# Fitting a nanobody to the strands and loops of a bacterial methylase

A tyrosine sits in a surface loop of this bacterial methylase, directly beside a glutamate. The site around it also takes in a helix and a stretch of β-strand, and our binder, a nanobody, starts out reaching all of them. The structures and effects that follow are model predictions, and none has been tested experimentally.

Target sequence: MLPPLDLDVTGNWPNDRYDAAFSANTAHIMHLNMVESMFTGVAEVLKRGGRFCLYGPFNYEGRYTSESNAQFDLWLKARDPGSAIRDFEALNTMAEQGGMTLLNDHAMPANNRILVWEKVG

Starting nanobody: DVQLQASGGGSVQAGGSLRLSCVASQNLSIFNVMGWYRQVPGSQRERVALIHRSYTSYAGSVEGRFTISRDNAKNSIYLQMNNLKPEDSAVYYCRANNDNDYWGQGTQVTVSS

Structure prediction before any mutation:
Amino acid sequence: MLPPLDLDVTGNWPNDRYDAAFSANTAHIMHLNMVESMFTGVAEVLKRGGRFCLYGPFNYEGRYTSESNAQFDLWLKARDPGSAIRDFEALNTMAEQGGMTLLNDHAMPANNRILVWEKVG
Amino acid sequence: DVQLQASGGGSVQAGGSLRLSCVASQNLSIFNVMGWYRQVPGSQRERVALIHRSYTSYAGSVEGRFTISRDNAKNSIYLQMNNLKPEDSAVYYCRANNDNDYWGQGTQVTVSS
């Protein structure tokens, strides 16, 4: 894995191809268009077989996985109406559109998860 | 402690159908992503179908012909394979994960023209 980059997801992405990308606590903070740009950009920089790992809280079928996530989502929206805990299904659609397929969904402490996609196409 | 047992493979003529089964030794609720992969000797194992909660996805080569499903009461996931083609011949493996990654032993599917 390359060292972390300071990256505006709506701007220019590196031209290099990568084996892995990791993002933590971003998808629920960034506005939805930025989340879409992140998935597009990651999909373009990953080699076939490369992996995208996304750490954070996620909703499933429109429901929170914990009461603490529900309270956190209220806090997010109060600070920035464009922030929200994202639905797994919406994120996964973005990934699939970039040729990435879900590989893993790992439970993590504090009601967080790591979603892992593999670049296949 | 967690075991996956794949079955249902066999020989079939092109255009035929088979249903693969994968029985887990534990309740399926302990898993997150479950699915089916296949491998032809000398090639890398490739994804065929995945299921995660209510979401399913398929490799382009099988979409519209294969259906993944699960039966929580039977601790099983299935792959219904319709309109089989010789290119579908492979060893099929079921997979399920949580913090660990579990694989079944595989079941051979052979499609003759």

Numbering runs sequentially along each chain, with no antibody scheme. Every edit is in the binder, and each step is made on the running best and compared with it.

## The CDR loops across the site

Step 1 pairs S54Y with Y55R in CDR2. This variant is predicted to bind the target less tightly than the starting design. Binder Ser54 originally hydrogen-bonds to target Glu61, while binder Tyr55 rests against target Asn92 and hydrogen-bonds to it. The variant has no reliable pose, so its contacts cannot explain the loss. The start stays the running best.

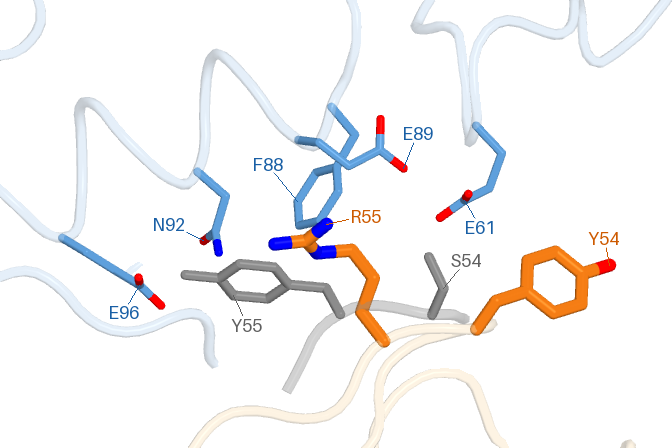
S54Y and Y55R near target Glu61, Asn92 and Glu96, with old side chains in gray, new ones in orange and target residues in blue. Dashes in these pictures mark polar contacts in a single prediction; the text goes by what most predictions agree on, which may be fewer bonds.

Step 2 makes S29D in CDR1 and N98G in CDR3. Against the running best, the pair wins on predicted binding by a wide margin. Position 29 has no lasting target contact either way. At 98, the backbone hydrogen bond moves from target His106 to Asn104, perhaps because glycine lets the loop settle differently against the strand. Binder Arg95 and Asn97 give up their bonds to Asn104, while binder Asn32 gains one and framework Arg47 forms a salt bridge with target Glu96. Both edits carry forward.

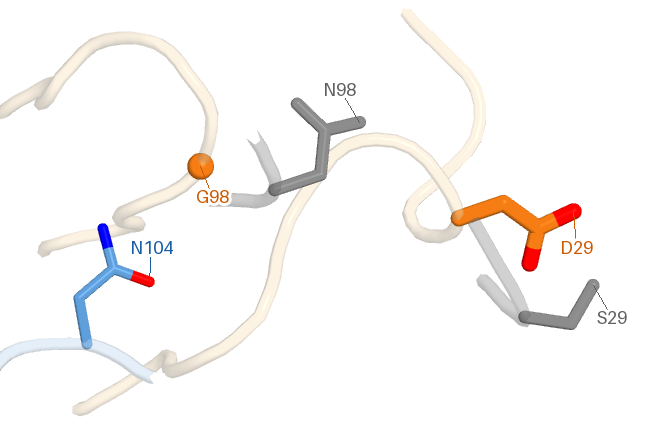
N98G and S29D, shown with target Asn104.

Step 3 combines R53I and S54K in CDR2 with N97T in CDR3. The predicted effect on target engagement is an improvement. Ile53 keeps the packing on target Tyr60 without putting a positive charge near target Arg113. Lys54 lies against target Glu61 and forms a salt bridge where serine made a hydrogen bond. Thr97 preserves a bond to the backbone of target Leu103 and adds packing and hydrogen bonding with Asn104. Any of these could contribute, and all three are kept.

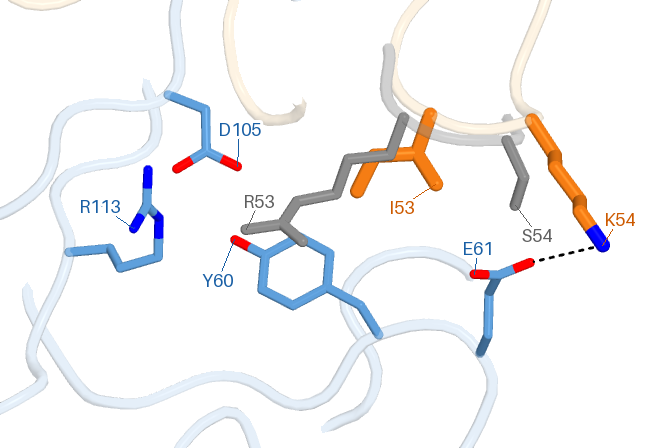
R53I and S54K among target Tyr60, Glu61, Asp105 and Arg113.

## The helix and the strand beside it

Step 4 is S57K in CDR2. Here the edit raises predicted binding. Serine only grazes target Glu96, whereas lysine forms a salt bridge with it and packs against target Thr101. Its length and positive tip seem well suited to reaching this acidic spot on the helix. Lys57 joins the running best.

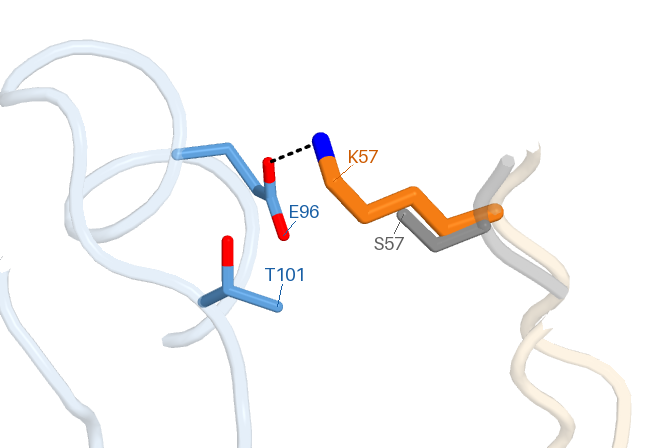
S57K beside target Glu96 and Thr101.

Step 5 brings together Y55R, R95G and G98L. For this variant, predicted affinity falls sharply. Binder Tyr55, which by now packs on target Asn92 and Glu96 and hydrogen-bonds to Glu96, becomes an arginine that only skims the helix. Position 95 loses a faint touch on target Leu103. Leu98 loses the backbone bonds that Gly98 now makes to target Asn104 and His106. New CDR1 contacts apparently do not compensate, and the edits are dropped.

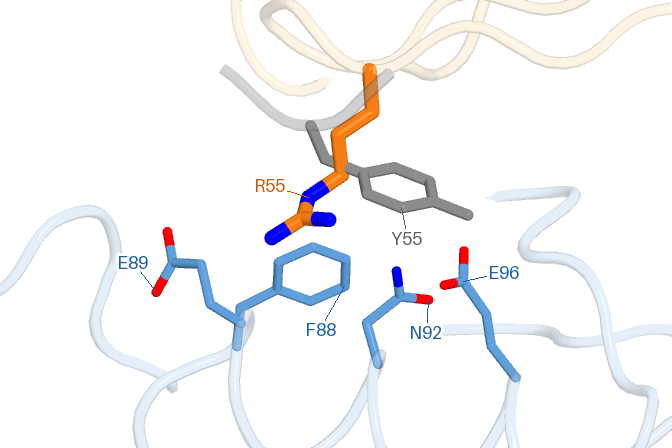
Y55R near target Phe88, Glu89, Asn92 and Glu96.

Step 6 reverses three earlier edits with K57S, T97N and G98N. The variant is expected to bind far less tightly than the running best. These reversals remove the residues that bridge to target Glu96 and hold the strand from Leu103 to His106. No dependable pose emerges to show which matters most, and the running best stands.

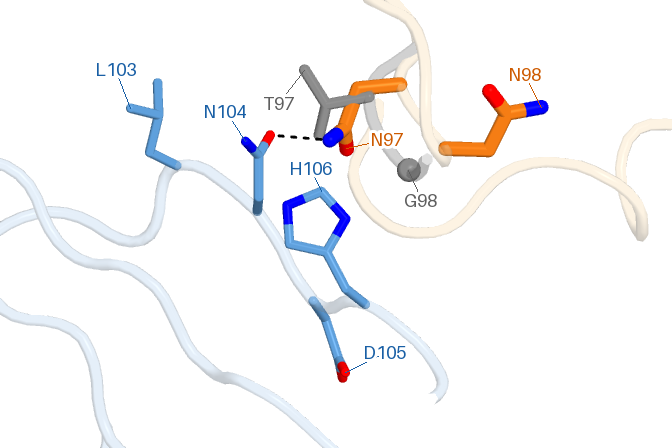
T97N and G98N along the target strand from Leu103 to His106.

## The tyrosine loop and the strand edge

Step 7 is I53R alone. Against the running best, it loses on computed binding. Isoleucine packs on target Tyr60 and Glu61. Arginine keeps the Tyr60 contact but brings its charge close to target Arg113, so repulsion is a plausible cost in this pose. Ile53 stays.

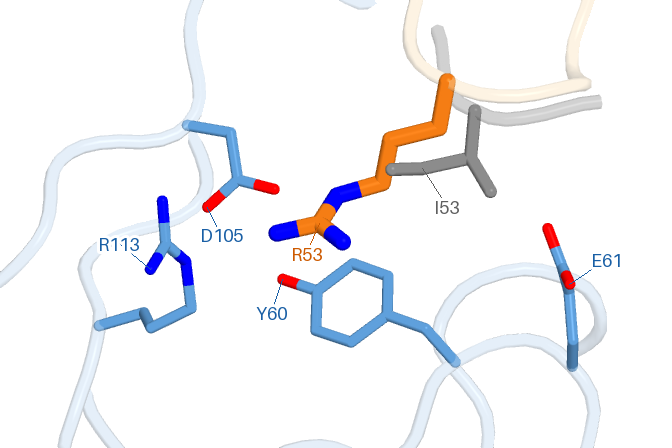
I53R among target Tyr60, Glu61, Asp105 and Arg113.

Step 8 is G98N alone. Modelled target engagement is greatly reduced. The binder backbone still bonds to target His106 but no longer to Asn104. CDR1 changes too: binder Phe31 leaves target Tyr60, Asp105 and Arg113, while binder Asn32 picks up the latter two. Gly98 stays, and this reversal suggests it accounts for much of the gain in step 2.

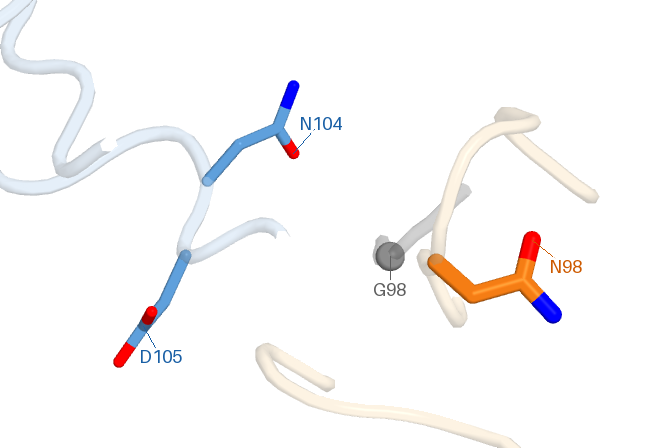
G98N beside target Asn104 and Asp105.

Step 9 tries G98E. Here the edit lowers expected binding substantially. Again the backbone bond to target His106 survives and the one to Asn104 goes. Neighboring binder Thr97 also loses its bond to the backbone of target Leu103 and its packing on Asn104. Glycine is retained, and it seems to allow a close fit or backbone shape that side chains hinder.

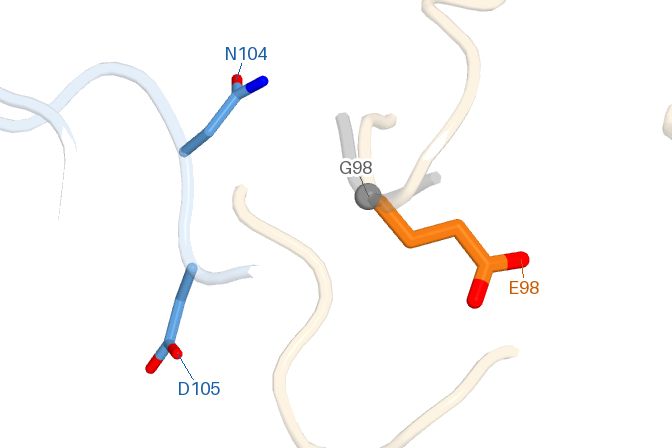
G98E beside target Asn104 and Asp105.

Step 10 combines L50H in CDR2 with R95D and G98F in CDR3. Predicted affinity relative to the running best falls steeply. His50, like leucine, only brushes target Thr101 and Leu102. Asp95 and Phe98 make no lasting contact, and binder Tyr55 trades its Asn92 packing and Glu96 bond on the target helix for contact with Glu89. The result fits a need for Gly98, though the other edits may contribute. None is kept.

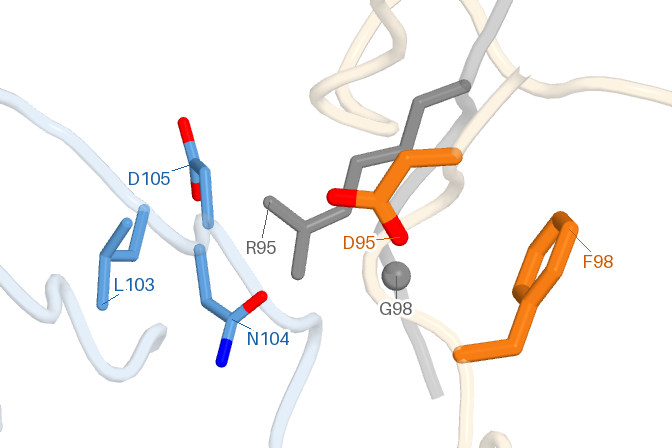
G98F and R95D near target Leu103, Asn104 and Asp105.

Step 11 makes V33P in CDR1, with L50N and I53F in CDR2. The variant is predicted to bind less tightly than the running best. Pro33 covers target Leu102 through Asn104 as valine does, Asn50 stays marginal, and Phe53 still packs on target Tyr60 and Glu61. These local contacts explain little. The cost may lie elsewhere: despite new framework contacts, binder Phe31 leaves target Asp105, and binder Tyr55 loses its Asn92 packing and Glu96 bond. The edits are set aside.

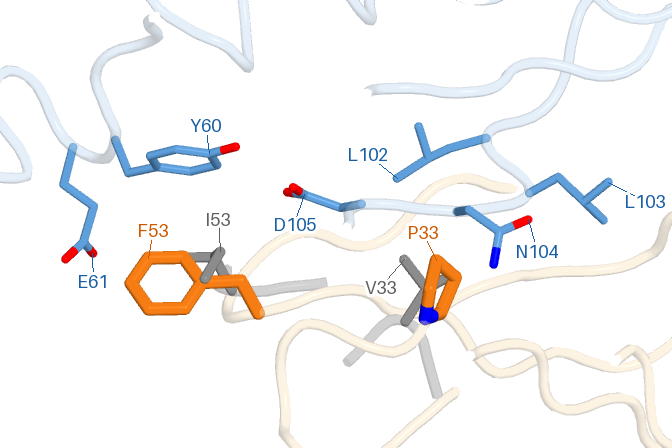
V33P and I53F with target Tyr60, Glu61 and the strand from Leu102 to Asp105.

Step 12 is D99L in CDR3. Against the running best, it roughly ties on predicted binding. Aspartate just grazes target His106 and Ala107. Leucine packs against His106, but binder Gly98 loses its backbone bond to that residue, so the changes may cancel. Asp99 remains.

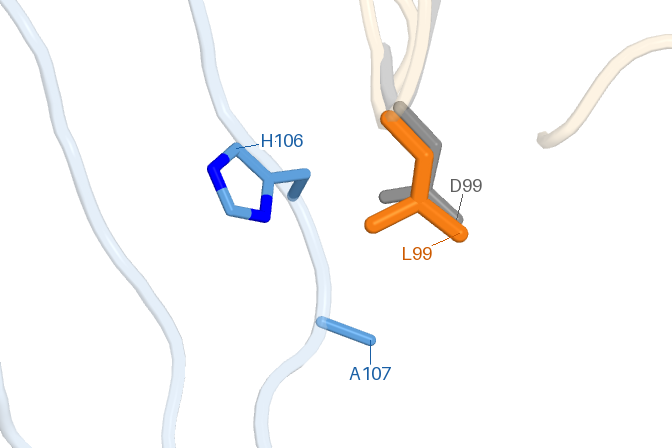
D99L beside target His106 and Ala107.

## CDR2 and the target's glutamates

Step 13 is K54S. The predicted effect on target engagement is a large reduction. In the running best, binder Lys54 packs along target Glu61, although the salt bridge of step 3 is no longer evident. Serine offers neither that reach nor a positive charge, but without a trustworthy pose this explanation is tentative. Lys54 stays.

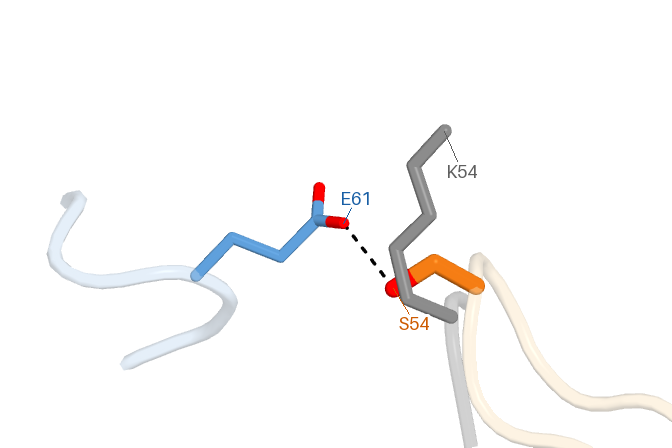
K54S beside target Glu61.

Step 14 pairs I30G in CDR1 with I53R. Here the edits keep predicted binding about steady. Position 30 has no lasting target contact before or after. Arg53 packs on target Tyr60 and this time forms a salt bridge with Glu61, with no close approach to Arg113. Set beside step 7, this suggests that arginine's cost depends on where its tip lands, perhaps influenced by a more flexible CDR1. The running best is unchanged.

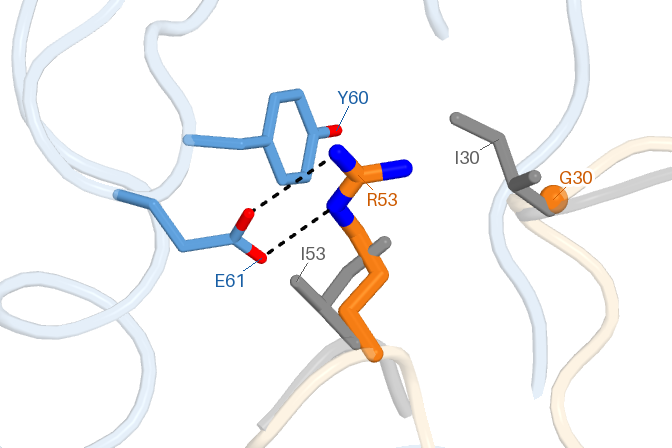
I53R and I30G, shown with target Tyr60 and Glu61.

Step 15 tries K54H. For this variant, computed affinity drops a long way. Histidine replaces lysine's packing on target Glu61 with a hydrogen bond and leans on target Tyr60. However, the pose shifts, and binder Phe31 loses its place against target Tyr60, Asp105 and Arg113. A short, mostly neutral ring seems a poor stand-in for lysine, which is retained.

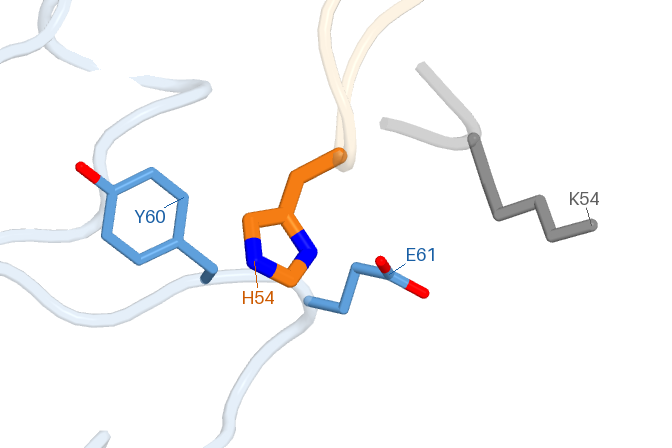
K54H near target Tyr60 and Glu61, with the old binder laid onto the new pose.

Step 16 combines F31S in CDR1 with Y55R. The variant is expected to bind much less tightly than the running best. Ser31 hydrogen-bonds to target Arg113 but gives up the ring's packing on Tyr60, Asp105 and Arg113. Arg55 forms a salt bridge with target Glu96 but loses tyrosine's packing on the helix. The new polar contacts apparently cannot replace the aromatic surfaces, though the cost cannot be divided between the edits. Both are dropped.

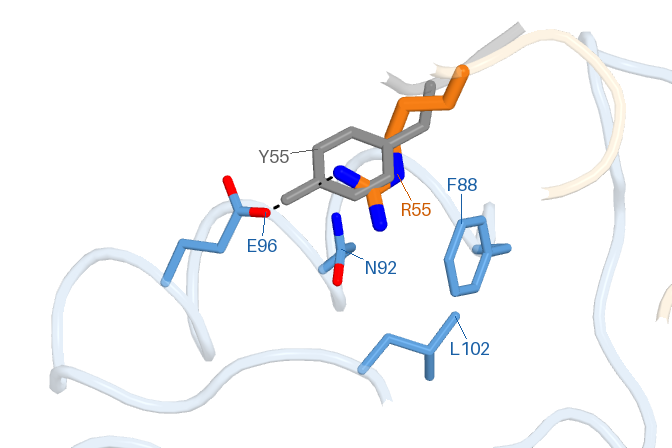
Y55R among target Phe88, Asn92, Glu96 and Leu102.

Step 17 pairs K57N with G98A. Against the running best, the pair loses heavily on modelled binding. Asn57 makes a hydrogen bond to target Glu96 in place of the salt bridge and no longer packs on Thr101. Ala98, with only a methyl group added, keeps the backbone bond to target His106 and loses the one to Asn104. Either change could be costly, and neither is kept.

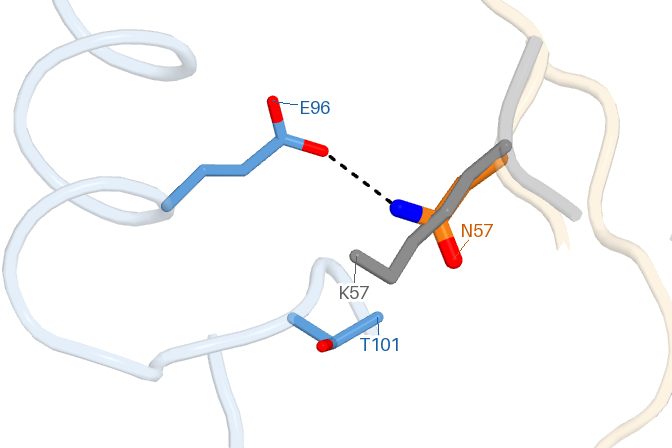
K57N beside target Glu96 and Thr101.

Step 18 is K54T. Expected target engagement is much reduced. Threonine is short, branched and uncharged, and so probably cannot lie along target Glu61 as lysine does. No convincing pose is available to check this. Lys54 remains.

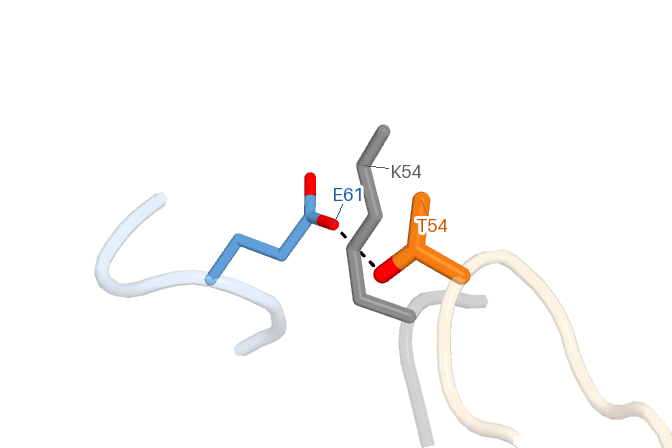
K54T beside target Glu61.

Step 19 is Y55K. Here the edit lowers predicted binding markedly. Tyrosine rests on target Asn92 and Glu96, whereas lysine leaves the helix to form a salt bridge with target Glu61. The pose shifts, and binder Phe31 again loses its packing. The tyrosine ring may help hold the whole nanobody in register, and it stays.

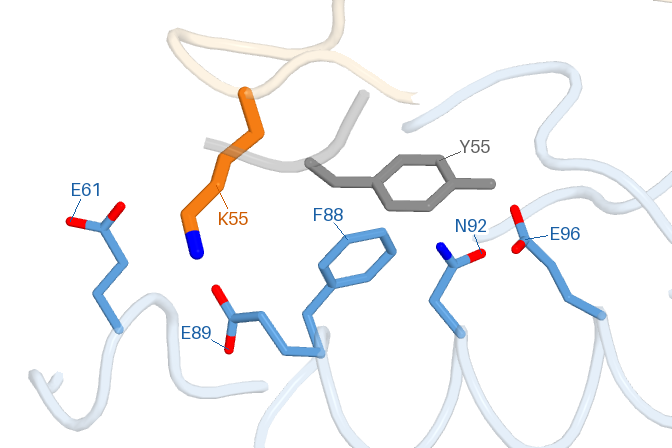
Y55K with target Glu61 and the helix residues Phe88, Glu89, Asn92 and Glu96.

## What the methylase surface wants

The overall best is the design from step 4, carrying S29D, R53I, S54K, S57K, N97T and N98G. It has a confidently modelled interface and is predicted to bind far better than the start.

Final nanobody: DVQLQASGGGSVQAGGSLRLSCVASQNLDIFNVMGWYRQVPGSQRERVALIHIKYTKYAGSVEGRFTISRDNAKNSIYLQMNNLKPEDSAVYYCRATGDNDYWGQGTQVTVSS

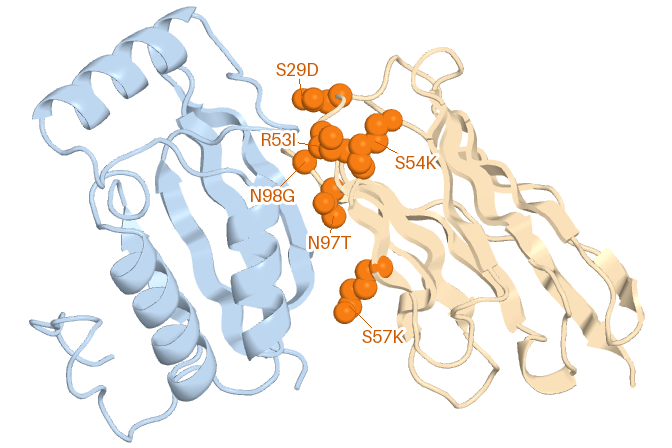
The whole final complex, with the target in pale blue, the binder in pale orange and side chains that differ from the start as orange spheres.

Along the target strand, the predictions favor glycine at binder position 98, whose backbone bonds to Asn104 and His106. Binder Thr97 and Val33 also lie against this strand, and binder His52 packs on target Phe88, Leu102 and Asp105 while hydrogen-bonding to Asp105. None of these three is tested by a single edit.

At the target's glutamates, the predictions favor long, positive side chains: binder Lys54 beside Glu61 and Lys57 bridging to Glu96. They favor tyrosine at 55 against the helix and isoleucine at 53 against target Tyr60. With less direct evidence, they also favor binder Phe31 across target Tyr60, Asp105 and Arg113.

They argue against adding a side chain at 98, shortening either lysine, or placing positive charge close to target Arg113. They also argue against trading the ring at 55 for a basic residue, even when that trade creates a salt bridge.